Changing a minibinder against Vibrio single-stranded DNA-binding protein

The target is the single-stranded DNA-binding protein from Vibrio.

Target sequence: MRGINKIILVGYTGEAPSVHTFDDGSQSVEFSLATKDSWRNKTTGEQETITDWHRIKVKGKLAEFAGKYIQKGAPLYVEGKMKYRSFGEEGQRKTIAEVIVQGFDGKIELLPSGQSTPSPIESDNPLDFDDE

Starting binder: QSYFFDILARRAEEFAKDIRSDMSEYEINRFALNLMSELSRAYDLLEEMGDVSDREAKRAMRRVMYAQGRKYLSPENFERFKRVVDEALAQ

In silico complex, binder last:
Amino acid sequence: MRGINKIILVGYTGEAPSVHTFDDGSQSVEFSLATKDSWRNKTTGEQETITDWHRIKVKGKLAEFAGKYIQKGAPLYVEGKMKYRSFGEEGQRKTIAEVIVQGFDGKIELLPSGQSTPSPIESDNPLDFDDE
Amino acid sequence: QSYFFDILARRAEEFAKDIRSDMSEYEINRFALNLMSELSRAYDLLEEMGDVSDREAKRAMRRVMYAQGRKYLSPENFERFKRVVDEALAQ
Repeated sequence: MRGINKIILVGYTGEAPSVHTFDDGSQSVEFSLATKDSWRNKTTGEQETITDWHRIKVKGKLAEFAGKYIQKGAPLYVEGKMKYRSFGEEGQRKTIAEVIVQGFDGKIELLPSGQSTPSPIESDNPLDFDDE
Repeated sequence: QSYFFDILARRAEEFAKDIRSDMSEYEINRFALNLMSELSRAYDLLEEMGDVSDREAKRAMRRVMYAQGRKYLSPENFERFKRVVDEALAQ
């Protein structure tokens, strides 16, 4: 049985996308996407928020368009596939997770603009996954 | 293909439901990006299969984008939309 690999995210971009060009001239565009989850703390009664950062990589023709028109703090709907990239030597390999948006299974929609409220705390390096 | 075009037409109609005569630049960019996302899904596949070149795909996408923009946008907003599409597909 073939499985399902589908990621759906709604959130706000961190910084403007960065463009990466490969040897064959194709491009990819990378950015971070913040999703927020909020709840009321039952002990304190206060509103609590957690922000998760997702690495988004857009490939194909959409990458060029996305790189030019997605701005910092943009509200996005994203569909893609979760992919894992490993690096390092055997026994000490590290893995990063990326949401890959490409081809028939990928989608980005820029959502209607209201007053955009960026994450209260932005990571200095949202794409930094080096962890020693 | 007729099947793909029917799907795109329905999606373009959905994206157009909130269009007003005084669209902001953000709304113009949003309409263009959302349509581009639908189009790139098909043309990336055709290019990967070797059925079209990159240049051919971009030319076809531009024509489809123009047709959808002309259908739903006022003439003034269409000219703004056209500039966005041209700039995005220039490279």

All structures and effects on binding described here come from computed models of the complex, not from measurements.

Trial 1 makes A16L and Y43F in the starting design, our incumbent, or best design so far. Neither Ala16 in binder helix 1 nor Tyr43 in helix 2 touches the target consistently. The variant ranks lower and cannot be placed reliably on the target. Direct contacts do not explain the drop.

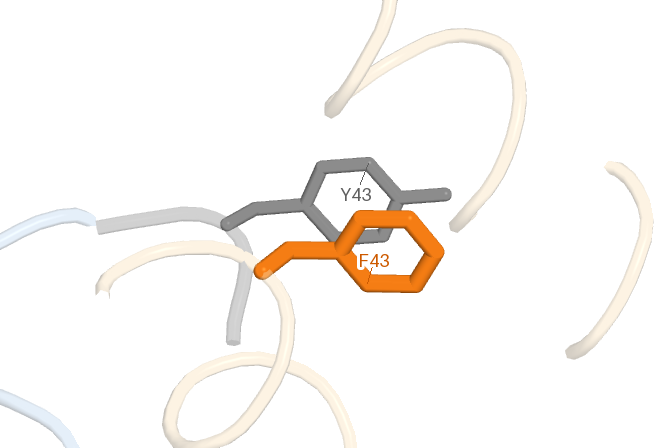
Y43F, with the old side chain gray and the new one orange; target residues, otherwise blue, are too distant to appear. These views use one predicted model apiece and draw its polar contacts as dashes; a bond that most other predictions lack is treated as absent in the text.

Trial 2 combines S40R and D44Y in helix 2. Ser40 rests against target Lys61 and Leu62, while Asp44 touches target Gly60 and Lys61 and hydrogen-bonds to the lysine's backbone. This pair ranks lower, with no dependable placement. Both replacements may be too bulky here, and arginine brings positive charge toward a lysine.

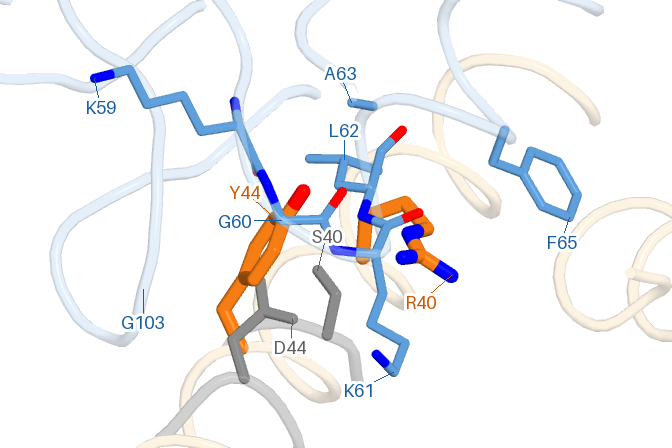
S40R and D44Y, overlaid on the incumbent's pose, near target Gly60, Lys61 and Leu62.

Trial 3 tests E38S and V84Y. Glu38 in helix 2 forms a salt bridge with target Lys107; Val84 in helix 4 meets target Tyr69 through packing and a backbone hydrogen bond. The result ranks far lower, and its pose is uncertain. Serine cannot keep the charge pair, a plausible cost, though the larger tyrosine may also interfere.

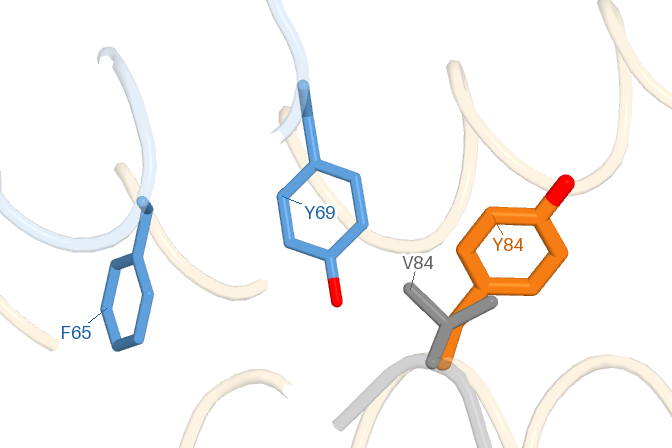
V84Y beside target Phe65 and Tyr69.

Trial 4 pairs A16L with M36F. Ala16 has no regular target partner, whereas Met36 in helix 2 lies against target Phe65. The design ranks lower, and no clear arrangement emerges. Two phenylalanines can pack well together, so there is no obvious chemical mismatch, and we cannot tell which change is responsible.

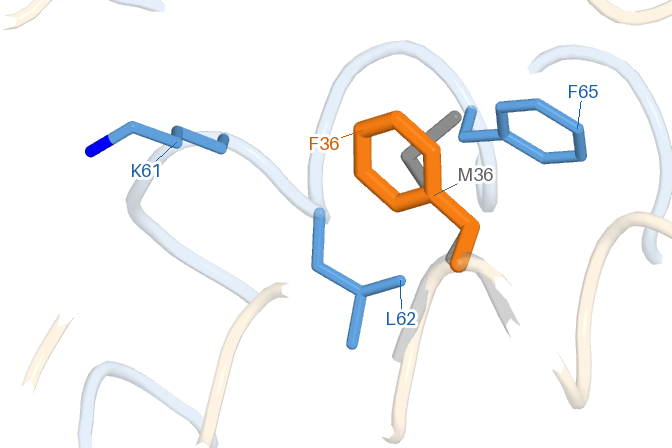
M36F with target Lys61, Leu62 and Phe65.

Trial 5 introduces R30I, L33Y and R41Y in helix 2 and A57D in helix 3. Arg30 lies along target Leu110 to Pro112, and Arg41 along target Gly103, Phe104 and Gly106, each hydrogen-bonding to the backbone. Leu33 contacts target Phe65, Ile70 and Leu110, and Ala57 touches target Lys61. Together the changes rank far lower, without a trustworthy pose. Losing the arginines' hydrogen bonds and pushing a hydroxyl into a hydrophobic patch could both contribute.

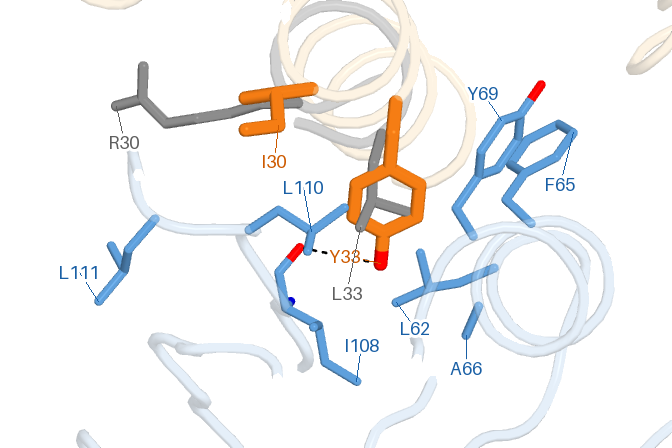
L33Y and R30I among target Phe65, Tyr69, Ile108 and Leu110.

Trial 6 alters helix 2 with Y26F, R30S, L33M and N34D. Tyr26 hydrogen-bonds to the backbone of target Leu111, and Arg30 and Asn34 to that of target Leu110, which Leu33 also touches. This variant ranks far lower and its position is unresolved. The likely problem is a loss of well-placed hydrogen-bond donors: phenylalanine lacks the hydroxyl, serine is short, and charged aspartate only accepts.

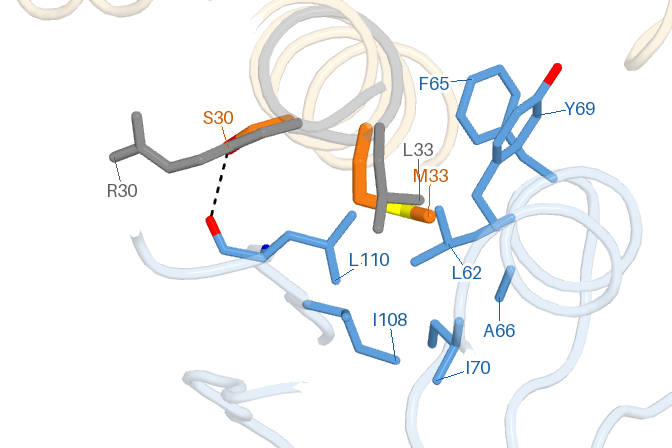
L33M and R30S near target Phe65, Ile70 and Leu110.

Trial 7 makes R30Y, A32M, M36Y and A88L. Arg30 holds the backbone of target Leu110, while Ala32 and Met36 in helix 2 and Ala88 in helix 4 gather around target Phe65. The combination ranks lower, with no reliable model of the contact. Enlarging several side chains around the same ring may crowd it.

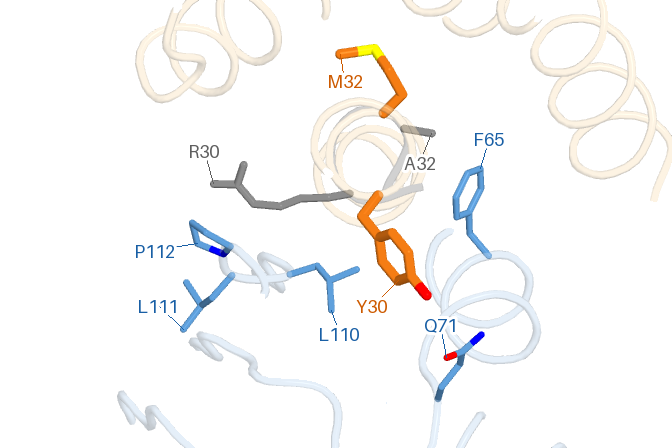
R30Y and A32M, superimposed on the incumbent's pose, with target Phe65, Leu110 and Pro112.

In trial 8 the changes are N34D and A88V. Asn34 sits against target Glu109 as well as bonding to the Leu110 backbone, and Ala88 touches target Phe65. The pair ranks far lower, leaving the pose in doubt. Aspartate would remove a donor and put negative charge beside a glutamate. That reading also fits trial 6, although neither trial isolates N34D.

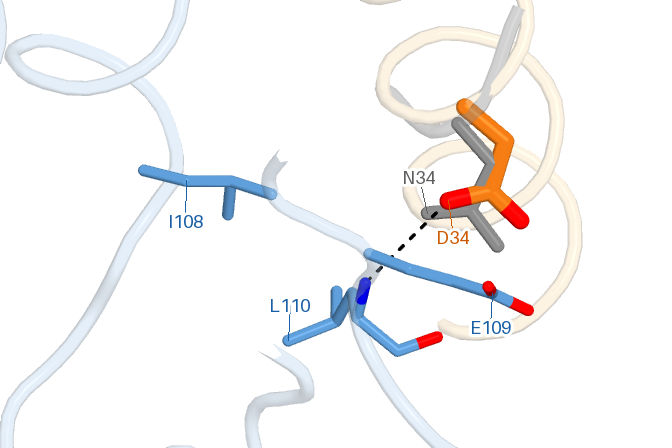
N34D next to target Ile108, Glu109 and Leu110.

Trial 9 brings together R11K, R30M, A32V and S37N. Arg11 in helix 1 pairs with target Glu109, and Ala32 touches target Phe65. Arg30 and Ser37, in helix 2, bond to the target backbone at Leu110 and Ile108 respectively. The design ranks far lower and has no convincing placement. Methionine cannot replace arginine's hydrogen bond, and the positions holding alanine and serine may have little spare room.

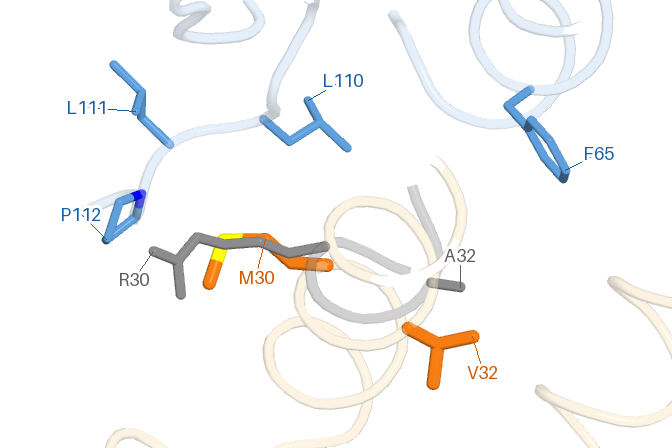
R30M and A32V with target Phe65, Leu110, Leu111 and Pro112.

Trial 10 applies L33H, M36K, D54Q and A57R. Leu33 and Met36 both meet target Phe65. In helix 3, Asp54 forms a salt bridge with target Lys61, which Ala57 also contacts. These changes rank far lower, with the geometry undetermined. They probably work against both surfaces, placing polar groups on a hydrophobic patch and making a lysine's surroundings more positive.

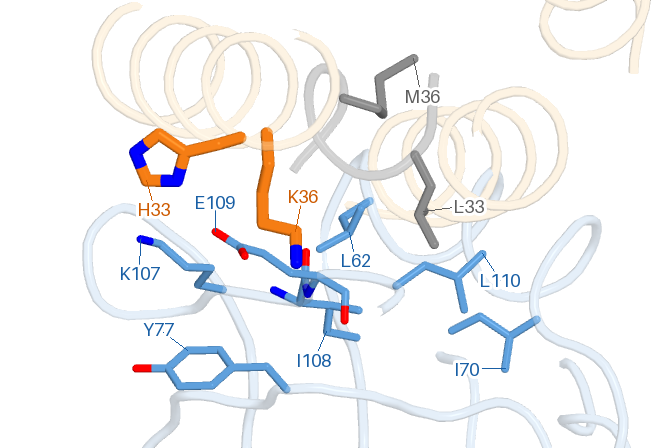
L33H and M36K, laid over the incumbent's pose, near target Leu62, Ile70, Ile108 and Leu110.

Trial 11 makes S21K, M36F, Y43F and N77L. Met36 contacts target Phe65; Ser21 in helix 1, Tyr43 in helix 2 and Asn77 in helix 4 have no consistent target partners. The variant ranks far higher and becomes the incumbent, with all four changes carried forward. Phe36 spreads across target Lys61, Leu62 and Phe65, while the other new residues stay off the interface. Binder Ser40 loosens from target Leu62, and binder Asp44 loses its backbone bond to target Lys61. Broader aromatic packing may help, but M36F also appeared in trial 4, so its companions evidently matter, perhaps through the binder's own fold.

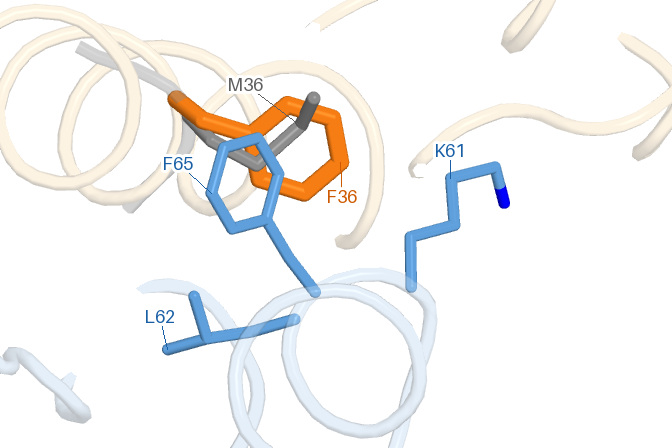
M36F against target Lys61, Leu62 and Phe65.

Trial 12 tries A42L in helix 2 and D86E in helix 4, where neither original residue keeps contact with the target. It ranks lower than the new incumbent. The replacements also lack steady contacts, but binder Phe36 no longer touches target Lys61, suggesting an indirect effect on how the helices sit.

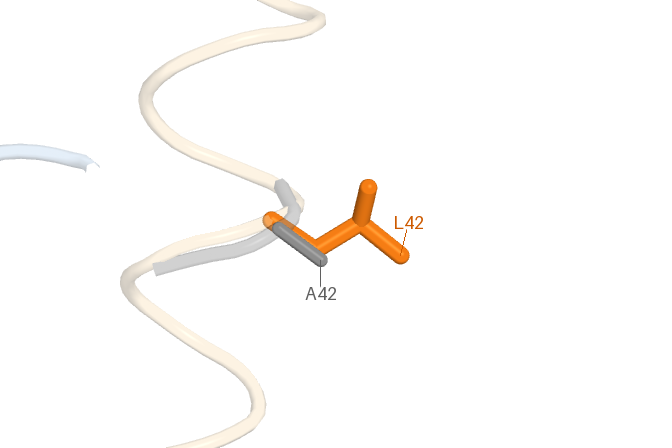
A42L, with no target residue near enough to show.

Trial 13 combines N29Y and F36S in helix 2. Asn29 lies against target Tyr69, and Phe36 covers target Lys61, Leu62 and Phe65. The result ranks far lower, without a well-defined pose. Small, polar serine probably leaves the hydrophobic surface uncovered, though the new tyrosine may share the blame.

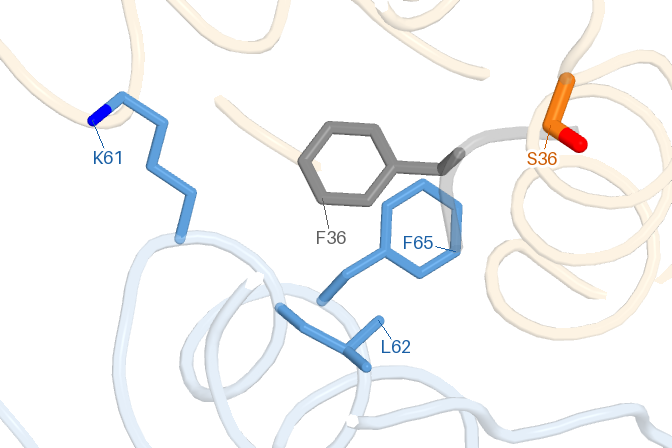
F36S, overlaid on the incumbent's pose, with target Lys61, Leu62 and Phe65.

Trial 14 tests R41L and A88Y. In the incumbent, Arg41 runs along target Gly103, Phe104, Gly106 and Lys107 and hydrogen-bonds to the Phe104 and Gly106 backbone; Ala88 touches target Phe65. The variant ranks far lower. Leu41 reaches only target Gly103. Tyr88 contacts target Glu64, Phe65, Lys68 and Tyr69, and binder Glu87 trades a backbone hydrogen bond for a salt bridge with target Lys68. These gains apparently fail to make up for arginine's hold on the loop.

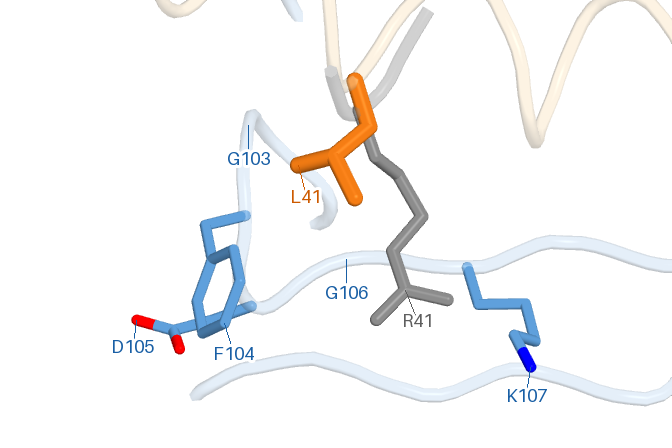
R41L beside target residues Gly103 through Lys107.

Trial 15 pairs F15R with F36V. Phe15 in helix 1 leans on target Glu109, and Phe36 on target Lys61, Leu62 and Phe65. This design ranks far lower and cannot be positioned with confidence. Although arginine could in principle pair with the glutamate, valine is shorter than phenylalanine and less suited to a helix, so hydrophobicity alone may not suffice at position 36.

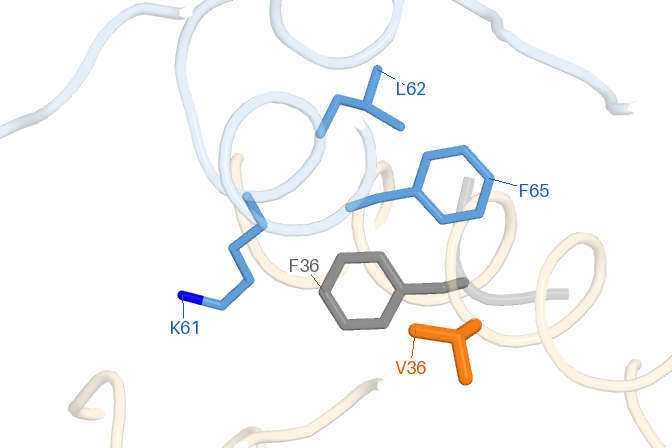
F36V facing target Lys61, Leu62 and Phe65.

Trial 16 changes neighbors with S40Y and R41F. Ser40 only grazes target Leu62, while Arg41 bonds to the target loop at Phe104 and Gly106. The pair ranks far lower. Tyr40 packs against target Leu62 and bonds to the Gly103 and Gly106 backbone, while Phe41 touches target Gly103 and Phe104 without hydrogen bonds. Binder Asp44 moves back to target Gly60 and Lys61, and binder Leu33 and Ser37 lose their packing with target Leu110 and Leu62 respectively. As in trial 14, new contacts seem not to compensate for those given up.

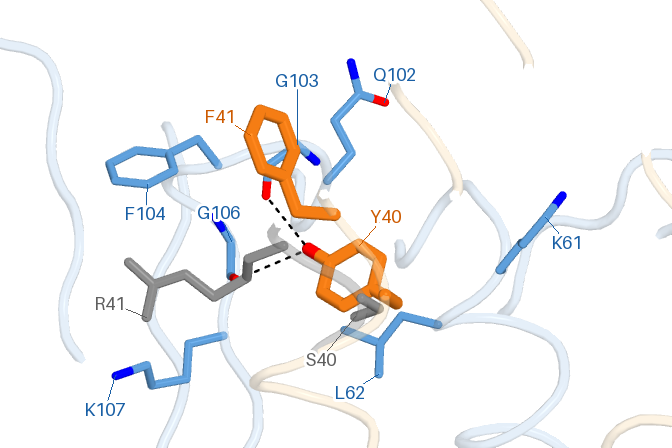
R41F and S40Y near target Leu62, Gly103, Phe104 and Gly106.

Trial 17 makes L33D and V84Y. Leu33 nestles among target Phe65, Ile70 and Leu110, and Val84 contacts target Phe65 and Tyr69. The outcome is a far lower rank and an uncertain pose. Burying aspartate among hydrophobic groups should be costly, but V84Y also figured in trial 3 and may contribute.

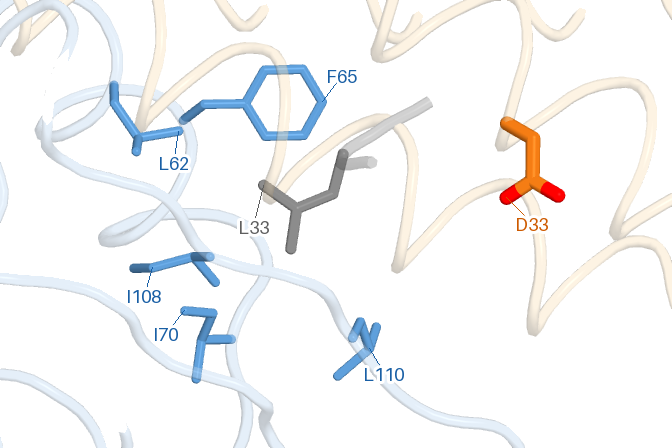
L33D, superimposed on the incumbent's pose, among target Phe65, Ile70, Ile108 and Leu110.

Trial 18 introduces A32G and E47K in helix 2. Ala32 just brushes target Phe65, and Glu47 forms a salt bridge with target Lys61. The variant ranks far lower, with no dependable arrangement. Reversing the charge likely turns attraction into repulsion, and glycine may destabilize the helix.

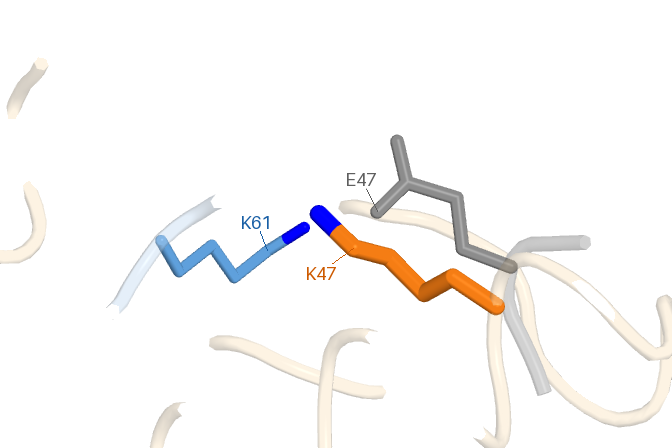
E47K, laid over the incumbent's pose, beside target Lys61.

Trial 19 combines A16L and M61F. Ala16 lacks a steady target contact, while binder Met61 in helix 3 touches target Lys61. The design ranks far higher, and both changes are kept. The binder shifts on the target: Leu16 meets target Tyr69, and Phe61 has no regular target partner. In helix 1, Ser2 now hydrogen-bonds to target Lys61, and Phe5 packs against target Lys61 and Phe65. Binder Arg11 and Phe15 leave target Glu109, and Arg11 also escapes the like charge of target Lys107. Since A16L was in lower-ranking designs in trials 1 and 4, the gain probably reflects a combination that favors the new pose.

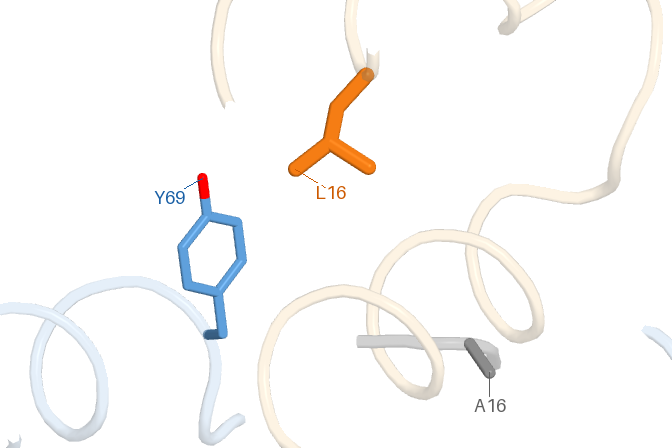
A16L near target Tyr69, with the previous binder overlaid on the new pose.

The best design overall comes from trial 19. It carries A16L, S21K, M36F, Y43F, M61F and N77L, ranks far higher than the start, and has a confidently predicted interface.

Final binder: QSYFFDILARRAEEFLKDIRKDMSEYEINRFALNLFSELSRAFDLLEEMGDVSDREAKRAFRRVMYAQGRKYLSPELFERFKRVVDEALAQ

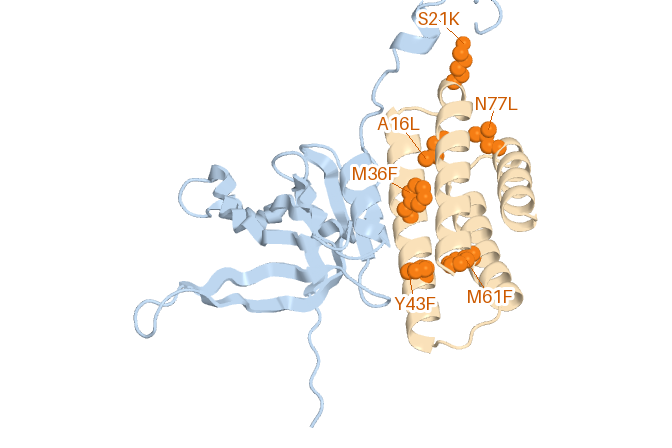
The final complex, with the target pale blue, the binder pale orange and side chains that differ from the start as orange spheres.

The predictions favor a binder that covers the target's hydrophobic patch and hydrogen-bonds to the backbone beside it, with helix 2 doing most of the work. For the patch, they favor leucine at binder position 33, against target Ile70, Ile108 and Leu110, and phenylalanine at 36, against target Phe65 and Tyr69, with small side chains at 32, 37 and 40. For the backbone, they favor donors: binder Tyr26 for target Leu111, Arg30 and Asn34 for target Leu110, Ser37 for target Ile108, and Arg41 for target Phe104 and Gly106.

In the final model, helix 1 extends the hydrophobic cover with Phe5, Ala9 and Leu16. Complementary charges line the edge, where binder Asp6, Glu13 and Glu38 pair with target Lys61, Lys68 and Lys107 respectively, and binder Arg10 with target Glu64. Many of these contacts were never varied, and every trial made several changes, so preferences at single positions remain inferences. Within that limit, the predictions favor avoiding polar or charged residues at binder position 33, small or charged ones at 36, aspartate at 34, positive charge facing target Lys61, and any exchange of the backbone-bonding arginines at 30 and 41 for hydrophobic bulk.